Swapping side chains in a minibinder against the chemotaxis protein CheW

The target was CheW from Bacillota, an adaptor that links chemoreceptors to the kinase CheA in bacterial chemotaxis; the sequence shown may be one domain of it.

Target sequence: MNDKNQGNIADEIQLVAFKLGNEEYAVDILAVQEIIRWTHITRVPKAPPFVKGVINLRGTVIPVIDSHKRFNLPQVETTDTARIIVFRLEDVTVGLTVDLVTEVIRLSFEQIEKPQSVGGINDQFVKGIGKIADRLLIILDLDRVLDFSIEQQ

The binder was a 91-residue helical minibinder.

Starting binder sequence: GDYDDEDFSPEQRELFDKFMDKAEELLEKGLSEDEIFDELRKEMEKDGLSAEDFEKLRKRFRPYGKKYGLKFELNLIILMAVLKIVAKRNQ

Folding the sequences together gives this model.
Amino acid sequence: MNDKNQGNIADEIQLVAFKLGNEEYAVDILAVQEIIRWTHITRVPKAPPFVKGVINLRGTVIPVIDSHKRFNLPQVETTDTARIIVFRLEDVTVGLTVDLVTEVIRLSFEQIEKPQSVGGINDQFVKGIGKIADRLLIILDLDRVLDFSIEQQ
Amino acid sequence: GDYDDEDFSPEQRELFDKFMDKAEELLEKGLSEDEIFDELRKEMEKDGLSAEDFEKLRKRFRPYGKKYGLKFELNLIILMAVLKIVAKRNQ
């Protein structure tokens, strides 16, 4: 009984899902350029604390955001499951550290609820809450996550 | 606490401090962006960064300045300038 969704394909969204600690997050796949294995991140002196540094991505230097600091989450040790999700947003490319990339998920708007208090993340960074089976995905507002003028706390 | 001082040599750290202090001074003066970049370029030229290389860095990071603010753009330019200056000195 979902035939109405075929005539309105723009009502679905594809997300890249990932974990920070024990909670699952997601971002719009259209913003994702690539997902890379962990590599050395060179510190940028005096940058905001949530900027972990820069990486050299095939000759292009891009900044990388420390997700745990950005979202004021408990710090964890980097493991071999850690990845950097590389986003292309208009004229900039920016990376975000994640603890584990899980999968690509397709959701309809019916599966997405308005932001509510969820875990420790500030809801200004949350676009919505996706529900699929037993999973709850915190869908991030990338424009706000990557807006360095926004201070947490 | 960031304990990873091994990312940067003592020479790199000295140049970082000098250029970061200069950029903060210029930002406090209320100068235009062009004036700030021009003064920073002159300072970096004293340490061996060519005007051409400075302009390449400015062009590369201008989109980040427009999106994330002039201070962040300056931080990126200074980082890459210092790495380039020291790398050239060690050849």
């Amino acid at each position: 009984m979902n035939d109405k969704n075929q005539g309105n394909i723009a009502d679905e969204i594809q997300l890249v899902a990932f974990k920070l600690g024990n909670e699952e997050y997601a971002v719009d796949i259209l913003a994702v350029q690539e997902i890379i294995r962990w590599t050395h991140i060179t510190r940028v002196p005096k940058a905001p604390p949530f900027v972990k540094g820069v990486i050299n991505l095939r000759g292009t230097v891009i900044p990388v955001i420390d997700s745990h600091k950005r979202f004021n989450l408990p710090q964890v040790e980097t493991t071999d499951t850690a990845r950097i999700i590389v986003f292309r947003l208009e004229d900039v490319t920016v990376g975000l550290t994640v603890d584990l990339v899980t999968e690509v998920i397709r959701l309809s708007f019916e599966q997405i609820e308005k932001p509510q208090s969820v875990g420790g993340i500030n809801d200004q960074f949350v676009k919505g809450i996706g529900k699929i089976a037993d999973r709850l995905l915190i869908i991030l507002d990338l424009d706000r996550v990557l807006d360095f003028s926004i201070e947490q706390q | 606490g960031d304990y990873d001082d091994e990312d940067f040599s003592p020479e790199q750290r000295e140049l970082f401090d000098k250029f970061m202090d200069k950029a903060e001074e210029l930002l406090e003066k209320g100068l235009s962006e062009d004036e700030i970049f021009d003064e920073l370029r002159k300072e970096m030229e004293k340490d061996g960064l060519s005007a051409e290389d400075f302009e390449k860095l400015r062009k590369r990071f201008r989109p980040y300045g427009k999106k994330y603010g002039l201070k962040f753009e300056l931080n990126l330019i200074i980082l890459m300038a210092v790495l380039k200056i020291v790398a050239k000195r060690n050849q």

Every structure and every outcome below is a model's opinion of the interface; nothing was measured at the bench. The term "parent sequence" means the best-ranked design so far, and each candidate was compared with it.

The site on the target combined nonpolar surface with a few charges. Val44, Pro45, Ala47, Val51, Val54, Val61, Pro63, Val92, Val94, Leu146 and Phe148 offered greasy contacts, while Arg43, Lys46, Glu90 and Asp91 carried charge. In the starting model, the binder's N-terminal loop placed Asp7 and Phe8 near target residues 40 to 45. Its helix 1 set Phe16, Met20 and Glu24 against Pro45 and Lys46. Helix 3 ran along Val61, Pro63, Val92 and Leu146, with Tyr64 and Tyr68 at its center, and helix 4 pressed Phe72, Leu76 and Leu79 onto the nonpolar surface.

The first candidate carried Phe16Val and Tyr64Phe. Phe16, on helix 1, lay against the target's Pro45. Tyr64, on helix 3, packed on Pro63 and Val92 and hydrogen-bonded to the backbone of Thr93. With both swaps on the binder, predicted binding was far down against the parent sequence, which was kept. Val16 lost its contact, whereas Phe64 still packed on Pro63, Val92 and Thr93 but had no hydrogen bond. The missing hydroxyl may have contributed, though the pair cannot be separated.

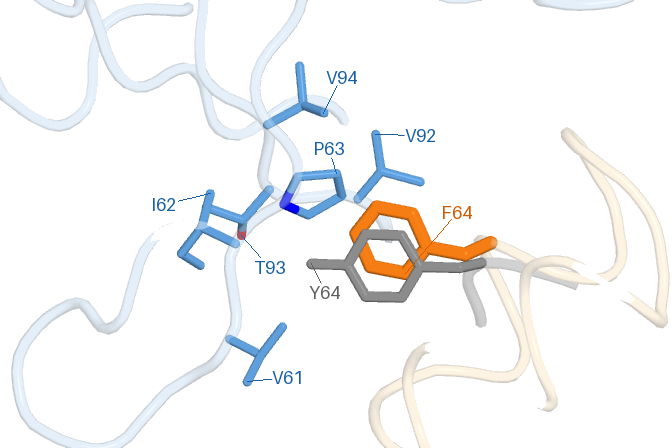
Close-up of Tyr64Phe, with the old side chain in gray, the new one in orange and target residues including Pro63, Val92 and Thr93 in blue. Only one of the repeated predictions is pictured each time, with dashes for its possible hydrogen bonds; the text counts only contacts that most of the models share.

The next candidate combined Asp2Gln, Asp7Thr, Phe8Tyr and Tyr64Asp. In the binder's loop, Asp2 only grazed Arg43, Asp7 hydrogen-bonded to His40, and Phe8 packed on Thr42, Arg43 and Pro45. Tyr64 held the place just described. The interface was predicted to be likely far worse than that of the parent sequence, which stood. The model gave no trustworthy placement, so no new contacts can be read. One plausible factor is that Asp64 put a negative charge where an aromatic ring had met Pro63 and Val92.

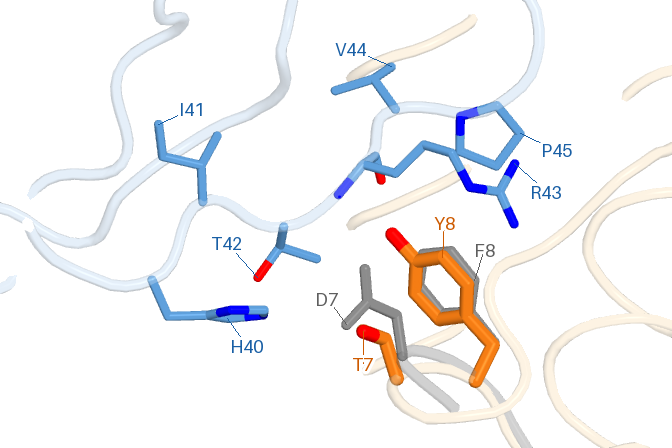
Close-up of Phe8Tyr and Asp7Thr laid onto the earlier design's pose, with target residues including His40, Thr42, Arg43 and Pro45.

Glu24Leu and Phe72Tyr came next. Glu24, on helix 1, formed a salt bridge with the target's Lys46. Phe72, on helix 4, sat among Ala47, Val51, Pro63 and Phe148. If these swaps were made, binding would probably be badly compromised, according to the prediction, and the parent sequence remained. Again the complex could not be placed reliably. Leu24 cannot pair with a lysine's charge, and Tyr72 brings a polar hydroxyl to a nonpolar pocket; either could have hurt.

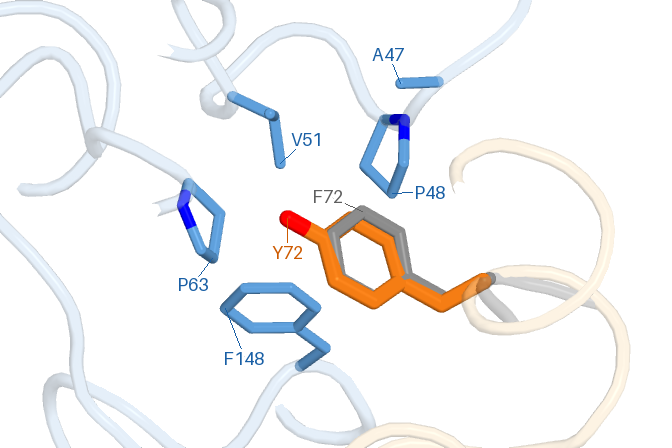
Close-up of Phe72Tyr, with target residues including Ala47, Val51, Pro63 and Phe148.

Phe72Tyr then appeared with Asp7Glu. Asp7 still hydrogen-bonded to His40 in the parent sequence, and Phe72 filled the same nonpolar pocket. For this pair on the binder, predicted binding was far down against the parent sequence, which did not change. No dependable pose emerged. Glu7 kept the negative charge on a longer side chain, so charge alone may not satisfy that position, but Tyr72 may equally have been responsible.

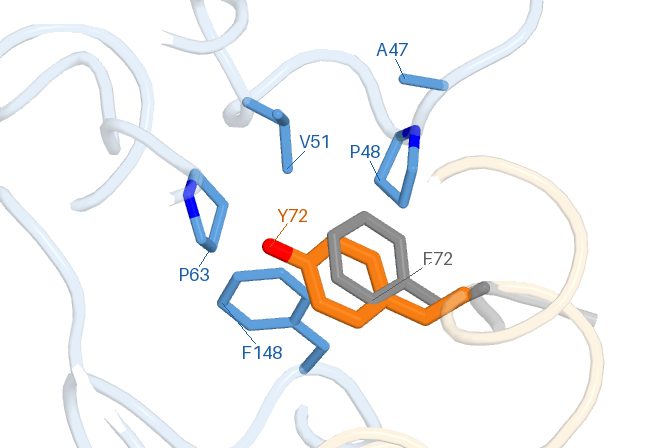
Close-up of Phe72Tyr, here from the candidate with Asp7Glu, with target residues including Ala47, Val51, Pro63 and Phe148.

Tyr68Phe and Asn75Leu followed. Tyr68, on helix 3, packed on Val92, Val94, Leu146 and Phe148 and hydrogen-bonded to the backbone of Leu146. Asn75, on helix 4, hydrogen-bonded to the backbone of Lys46. The interface was predicted to be likely far better than that of the parent sequence, and both swaps were carried forward. Phe68 kept all four packing contacts without the hydrogen bond, and Leu75 packed on Lys46 and Ala47. Exchanging polar groups for nonpolar ones probably suited this greasy surface, although the two effects were not isolated.

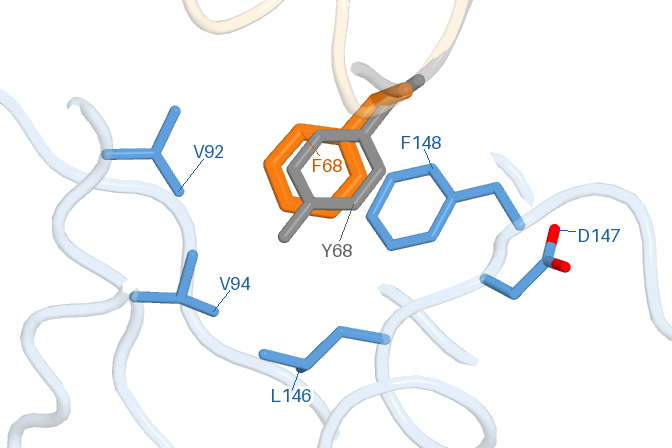
Close-up of Tyr68Phe, with target residues including Val92, Val94, Leu146 and Phe148.

The following candidate had Phe61Leu and Leu75Lys. Phe61, on helix 3, made only slight contact with Val61, while the newly adopted Leu75 packed on Lys46 and Ala47. If these swaps were made, predicted binding would probably be about the same, and the parent sequence was retained. Leu61 had no steady contact, but Lys75 covered the same two target residues. Its long hydrocarbon stretch may explain how it stood in for leucine despite facing another lysine.

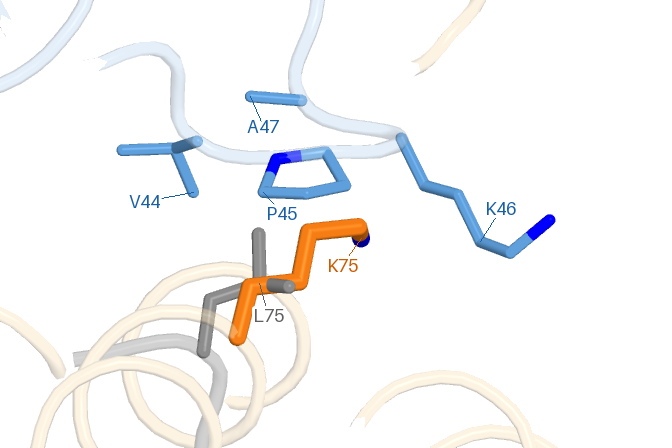
Close-up of Leu75Lys, with target residues including Lys46 and Ala47.

Four swaps came together next: Asp2Glu, Asp7Ala, Phe16Tyr and Glu24Leu. Asp2 had no steady contact. Asp7 now packed on His40 and Thr42 and hydrogen-bonded to His40 and to the backbone of Arg43. Phe16 packed on Pro45, and Glu24 paired with Lys46. With these on the binder, predicted binding was down against the parent sequence, which was kept. Tyr16 actually gained contacts, with Val44 and the backbone of Pro45, but Ala7 kept only Thr42 and Leu24 hardly met Lys46. Lost polar and charged contacts may have outweighed the gain.

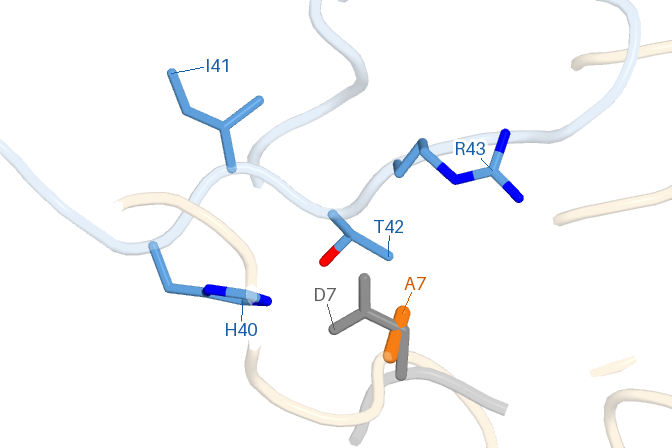
Close-up of Asp7Ala, with target residues including His40, Thr42 and Arg43.

Asp2Glu returned, this time with Phe16Gln. Asp2 was still without a steady contact, and Phe16 still packed on Pro45. The interface was predicted to be likely better than that of the parent sequence, so both swaps were adopted. Glu2 touched nothing steadily, Gln16 only brushed Pro45, and Met20 gained packing on Pro45. These contacts do not clearly account for the improvement.

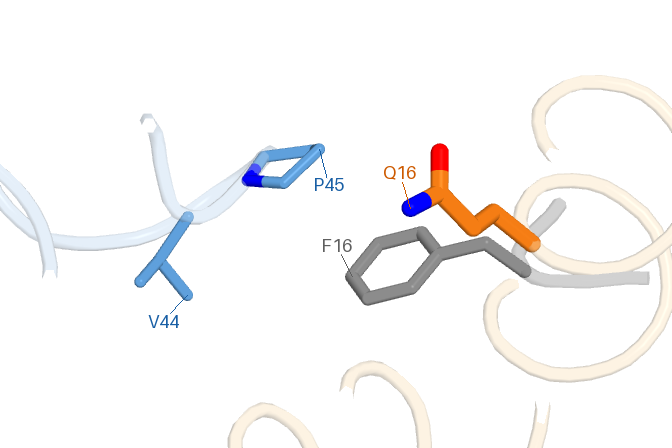
Close-up of Phe16Gln, with target residues Val44 and Pro45.

Gln12Glu and Phe61Leu were then combined. Gln12, on helix 1, had no steady contact with the target, and Phe61 met Val61 only weakly. If these swaps were made, predicted binding would probably be compromised, and the parent sequence stayed in place. Glu12 also made no steady contact, and Leu61 lost the weak one. So little changed at the interface that the contacts leave the result largely unexplained.

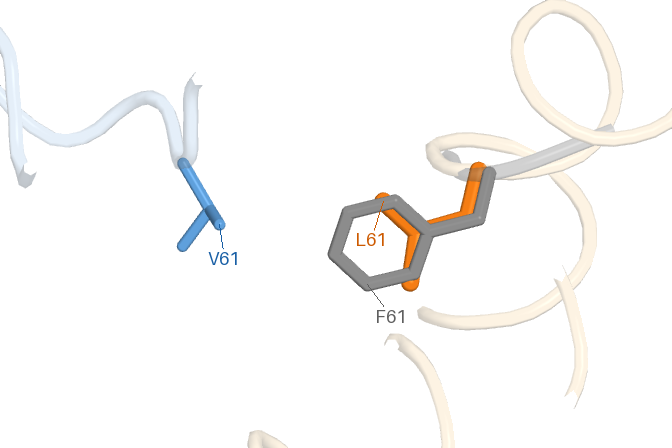
Close-up of Phe61Leu, with target residue Val61.

A broader candidate carried Tyr3Thr, Asp7Glu, Leu76Ala and Leu79Trp. Tyr3 had no steady contact. Asp7 hydrogen-bonded to His40 and the backbone of Arg43 and packed on Thr42. On helix 4, Leu76 grazed Val54 and Leu79 packed on it. With all four on the binder, predicted binding was far down against the parent sequence, which was unchanged. Trp79 reached Thr42, Val54 and Val61, but the whole pose shifted: Glu7 kept only packing on His40, Phe8 and Met20 left Pro45, and Phe72 left Val51. The bulk of tryptophan may have helped displace the binder.

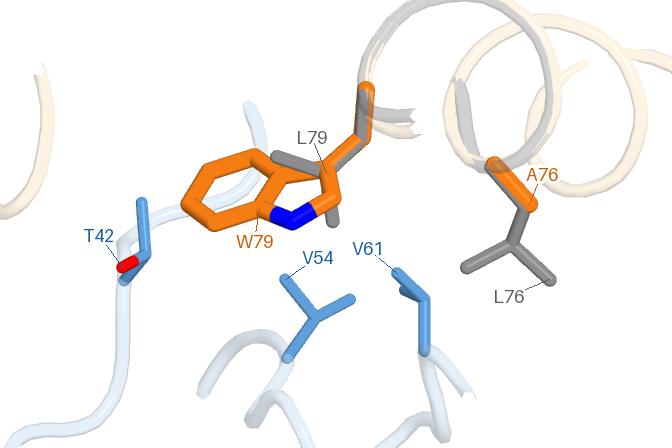
Close-up of Leu79Trp and Leu76Ala, with the old binder laid onto the new pose and target residues Thr42, Val54 and Val61.

Asp7Ser and Tyr64Val came together next. Asp7 had the contacts just listed, and Tyr64 still packed on Pro63 and Val92 while hydrogen-bonding to the backbone of Thr93. The interface was predicted to be likely far worse than that of the parent sequence, which held. No reliable pose was found. Ser7 lacks the negative charge and Val64 lacks both ring and hydroxyl, so either loss may have mattered.

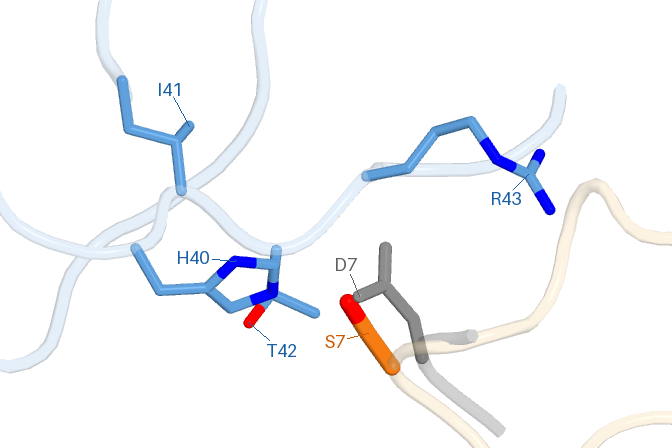
Close-up of Asp7Ser laid onto the earlier design's pose, with target residues including His40, Thr42 and Arg43.

Met20His, Arg60Asn, Phe61Leu and Pro63Lys formed another candidate. Met20 packed on Pro45 and Lys46. On helix 3, Arg60 hydrogen-bonded to the backbone of Gly59, Phe61 made its weak contact with Val61, and the binder's Pro63 packed on Asp91. If these swaps were made, predicted binding would probably be improved, and all four were carried forward. His20 kept both of its partners, Asn60 had none, Leu61 now packed on Val61, and Lys63 packed on Val92. Tyr64 also gained a hydrogen bond to the backbone of Val61. Lysine's positive charge may suit the neighborhood of Asp91, but no single swap can be credited.

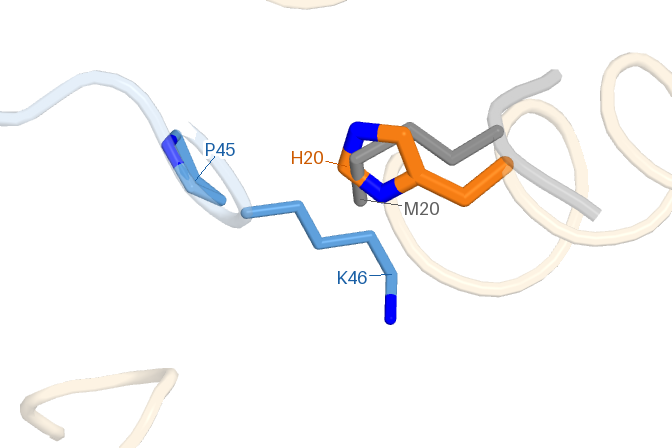
Close-up of Met20His, with target residues Pro45 and Lys46.

Phe72Tyr was then joined by Leu83Phe. Phe72 packed on Val51, Pro63 and Phe148, and Leu83, farther along helix 4, had no steady contact. With the two swaps on the binder, predicted binding was down against the parent sequence, which was kept. Tyr72 held the same three contacts and Phe83 reached Thr42, while Leu61 lost Val61 and Leu79 lost Thr42. A hydroxyl in a nonpolar pocket remains a possible cost, though Phe83 may have contributed.

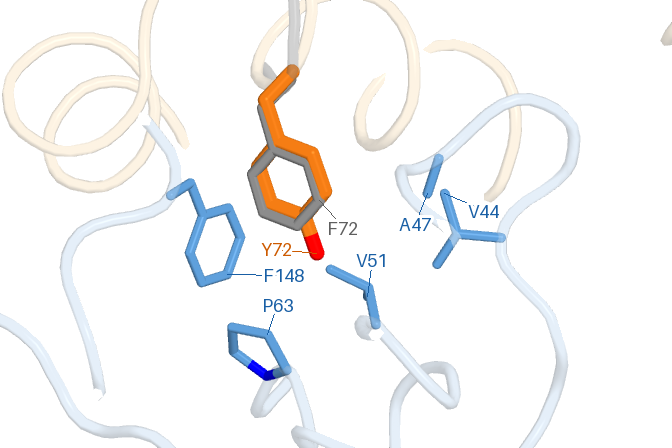
Close-up of Phe72Tyr in the later parent sequence, with target residues including Val51, Pro63 and Phe148.

The next pair was Glu2Leu and Leu79Glu. Glu2 grazed Lys46, and Leu79 packed on Thr42 and Val44. The interface was predicted to be likely worse than that of the parent sequence, which was retained. Leu2 had no steady contact, and Glu79 moved to Pro45. Glu24 regained its salt bridge with Lys46, but Phe8 lost Thr42 and His20 lost Pro45. A charged side chain probably fitted poorly where leucine had met Val44.

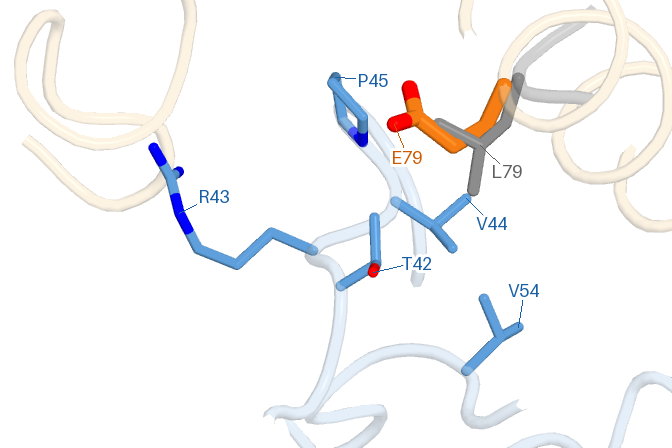
Close-up of Leu79Glu, with target residues including Thr42, Val44 and Pro45.

Another candidate paired Glu2Gln with Tyr64His. Glu2 still touched Lys46 faintly, while Tyr64 hydrogen-bonded to the backbones of Val61 and Thr93 and packed on Pro63 and Val92. If these swaps were made, predicted binding would probably be badly compromised, and the parent sequence stood. Gln2 only skimmed Arg43. His64 kept both hydrogen bonds and packed on Thr93, but lost Pro63 and Val92. The smaller, more polar ring probably covered those nonpolar residues less well.

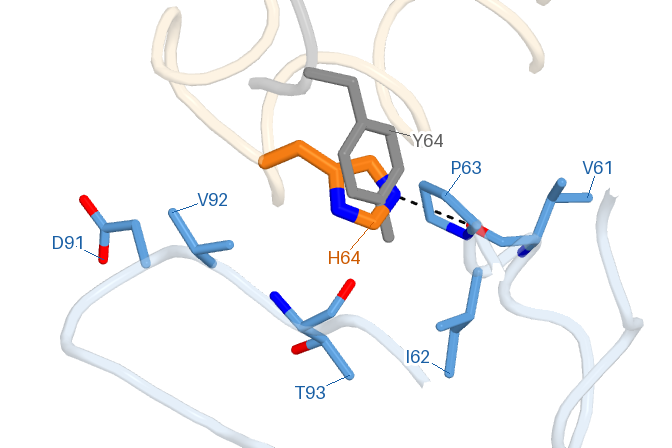
Close-up of Tyr64His, with target residues including Val61, Pro63, Val92 and Thr93.

The overall best was therefore the parent sequence that emerged from the Met20His candidate. It differed from the start by Asp2Glu, Phe16Gln, Met20His, Arg60Asn, Phe61Leu, Pro63Lys, Tyr68Phe and Asn75Leu, and its predicted binding was far better than the starting design's.

Final binder sequence: GEYDDEDFSPEQRELQDKFHDKAEELLEKGLSEDEIFDELRKEMEKDGLSAEDFEKLRKNLRKYGKKFGLKFELLLIILMAVLKIVAKRNQ

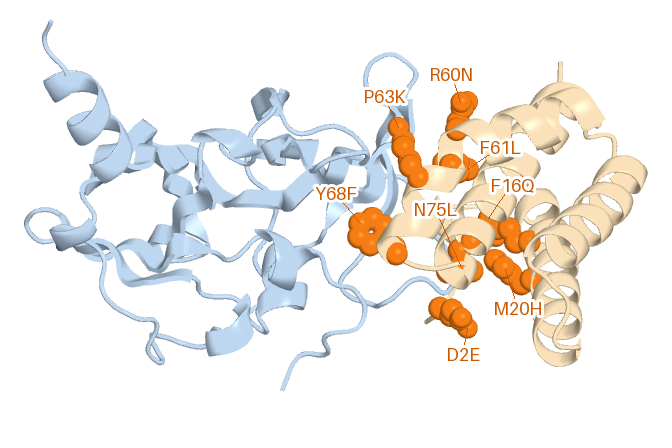
The whole final complex, with the target in pale blue, the binder in pale orange and the side chains that differ from the start as orange spheres.

Taken together, the predictions favor a binder that meets this target with a nonpolar core and a few well-placed polar groups. Position 64 asks for tyrosine, which both packs on Pro63 and Val92 and hydrogen-bonds to the backbone; phenylalanine, aspartate, valine and histidine all appeared in losing candidates, though always with other swaps. Position 72 favors phenylalanine against Val51, Pro63 and Phe148, since tyrosine lost in three different pairings. Phenylalanine at 68 and leucine at 75 arrived together in a large predicted gain, and lysine at 75 seemed tolerated. Leucine suits position 79, where tryptophan and glutamate are best avoided.

In the loop, aspartate at 7 is the safest choice near His40 and Arg43, because threonine, glutamate, alanine and serine all accompanied losses. Other positions are less certain. Glutamine at 16 came with a gain, while valine and tyrosine came with losses, yet contact with Pro45 does not explain the order. Leucine at 61 won only in the company of histidine at 20, asparagine at 60 and lysine at 63. Replacing Glu24 with leucine accompanied losses, but the salt bridge with Lys46 was not a consistent feature of the better designs. Above all, the predictions advise against putting polar or charged groups into the nonpolar pockets, and against giving up the aspartate and tyrosine that supply the polar contacts.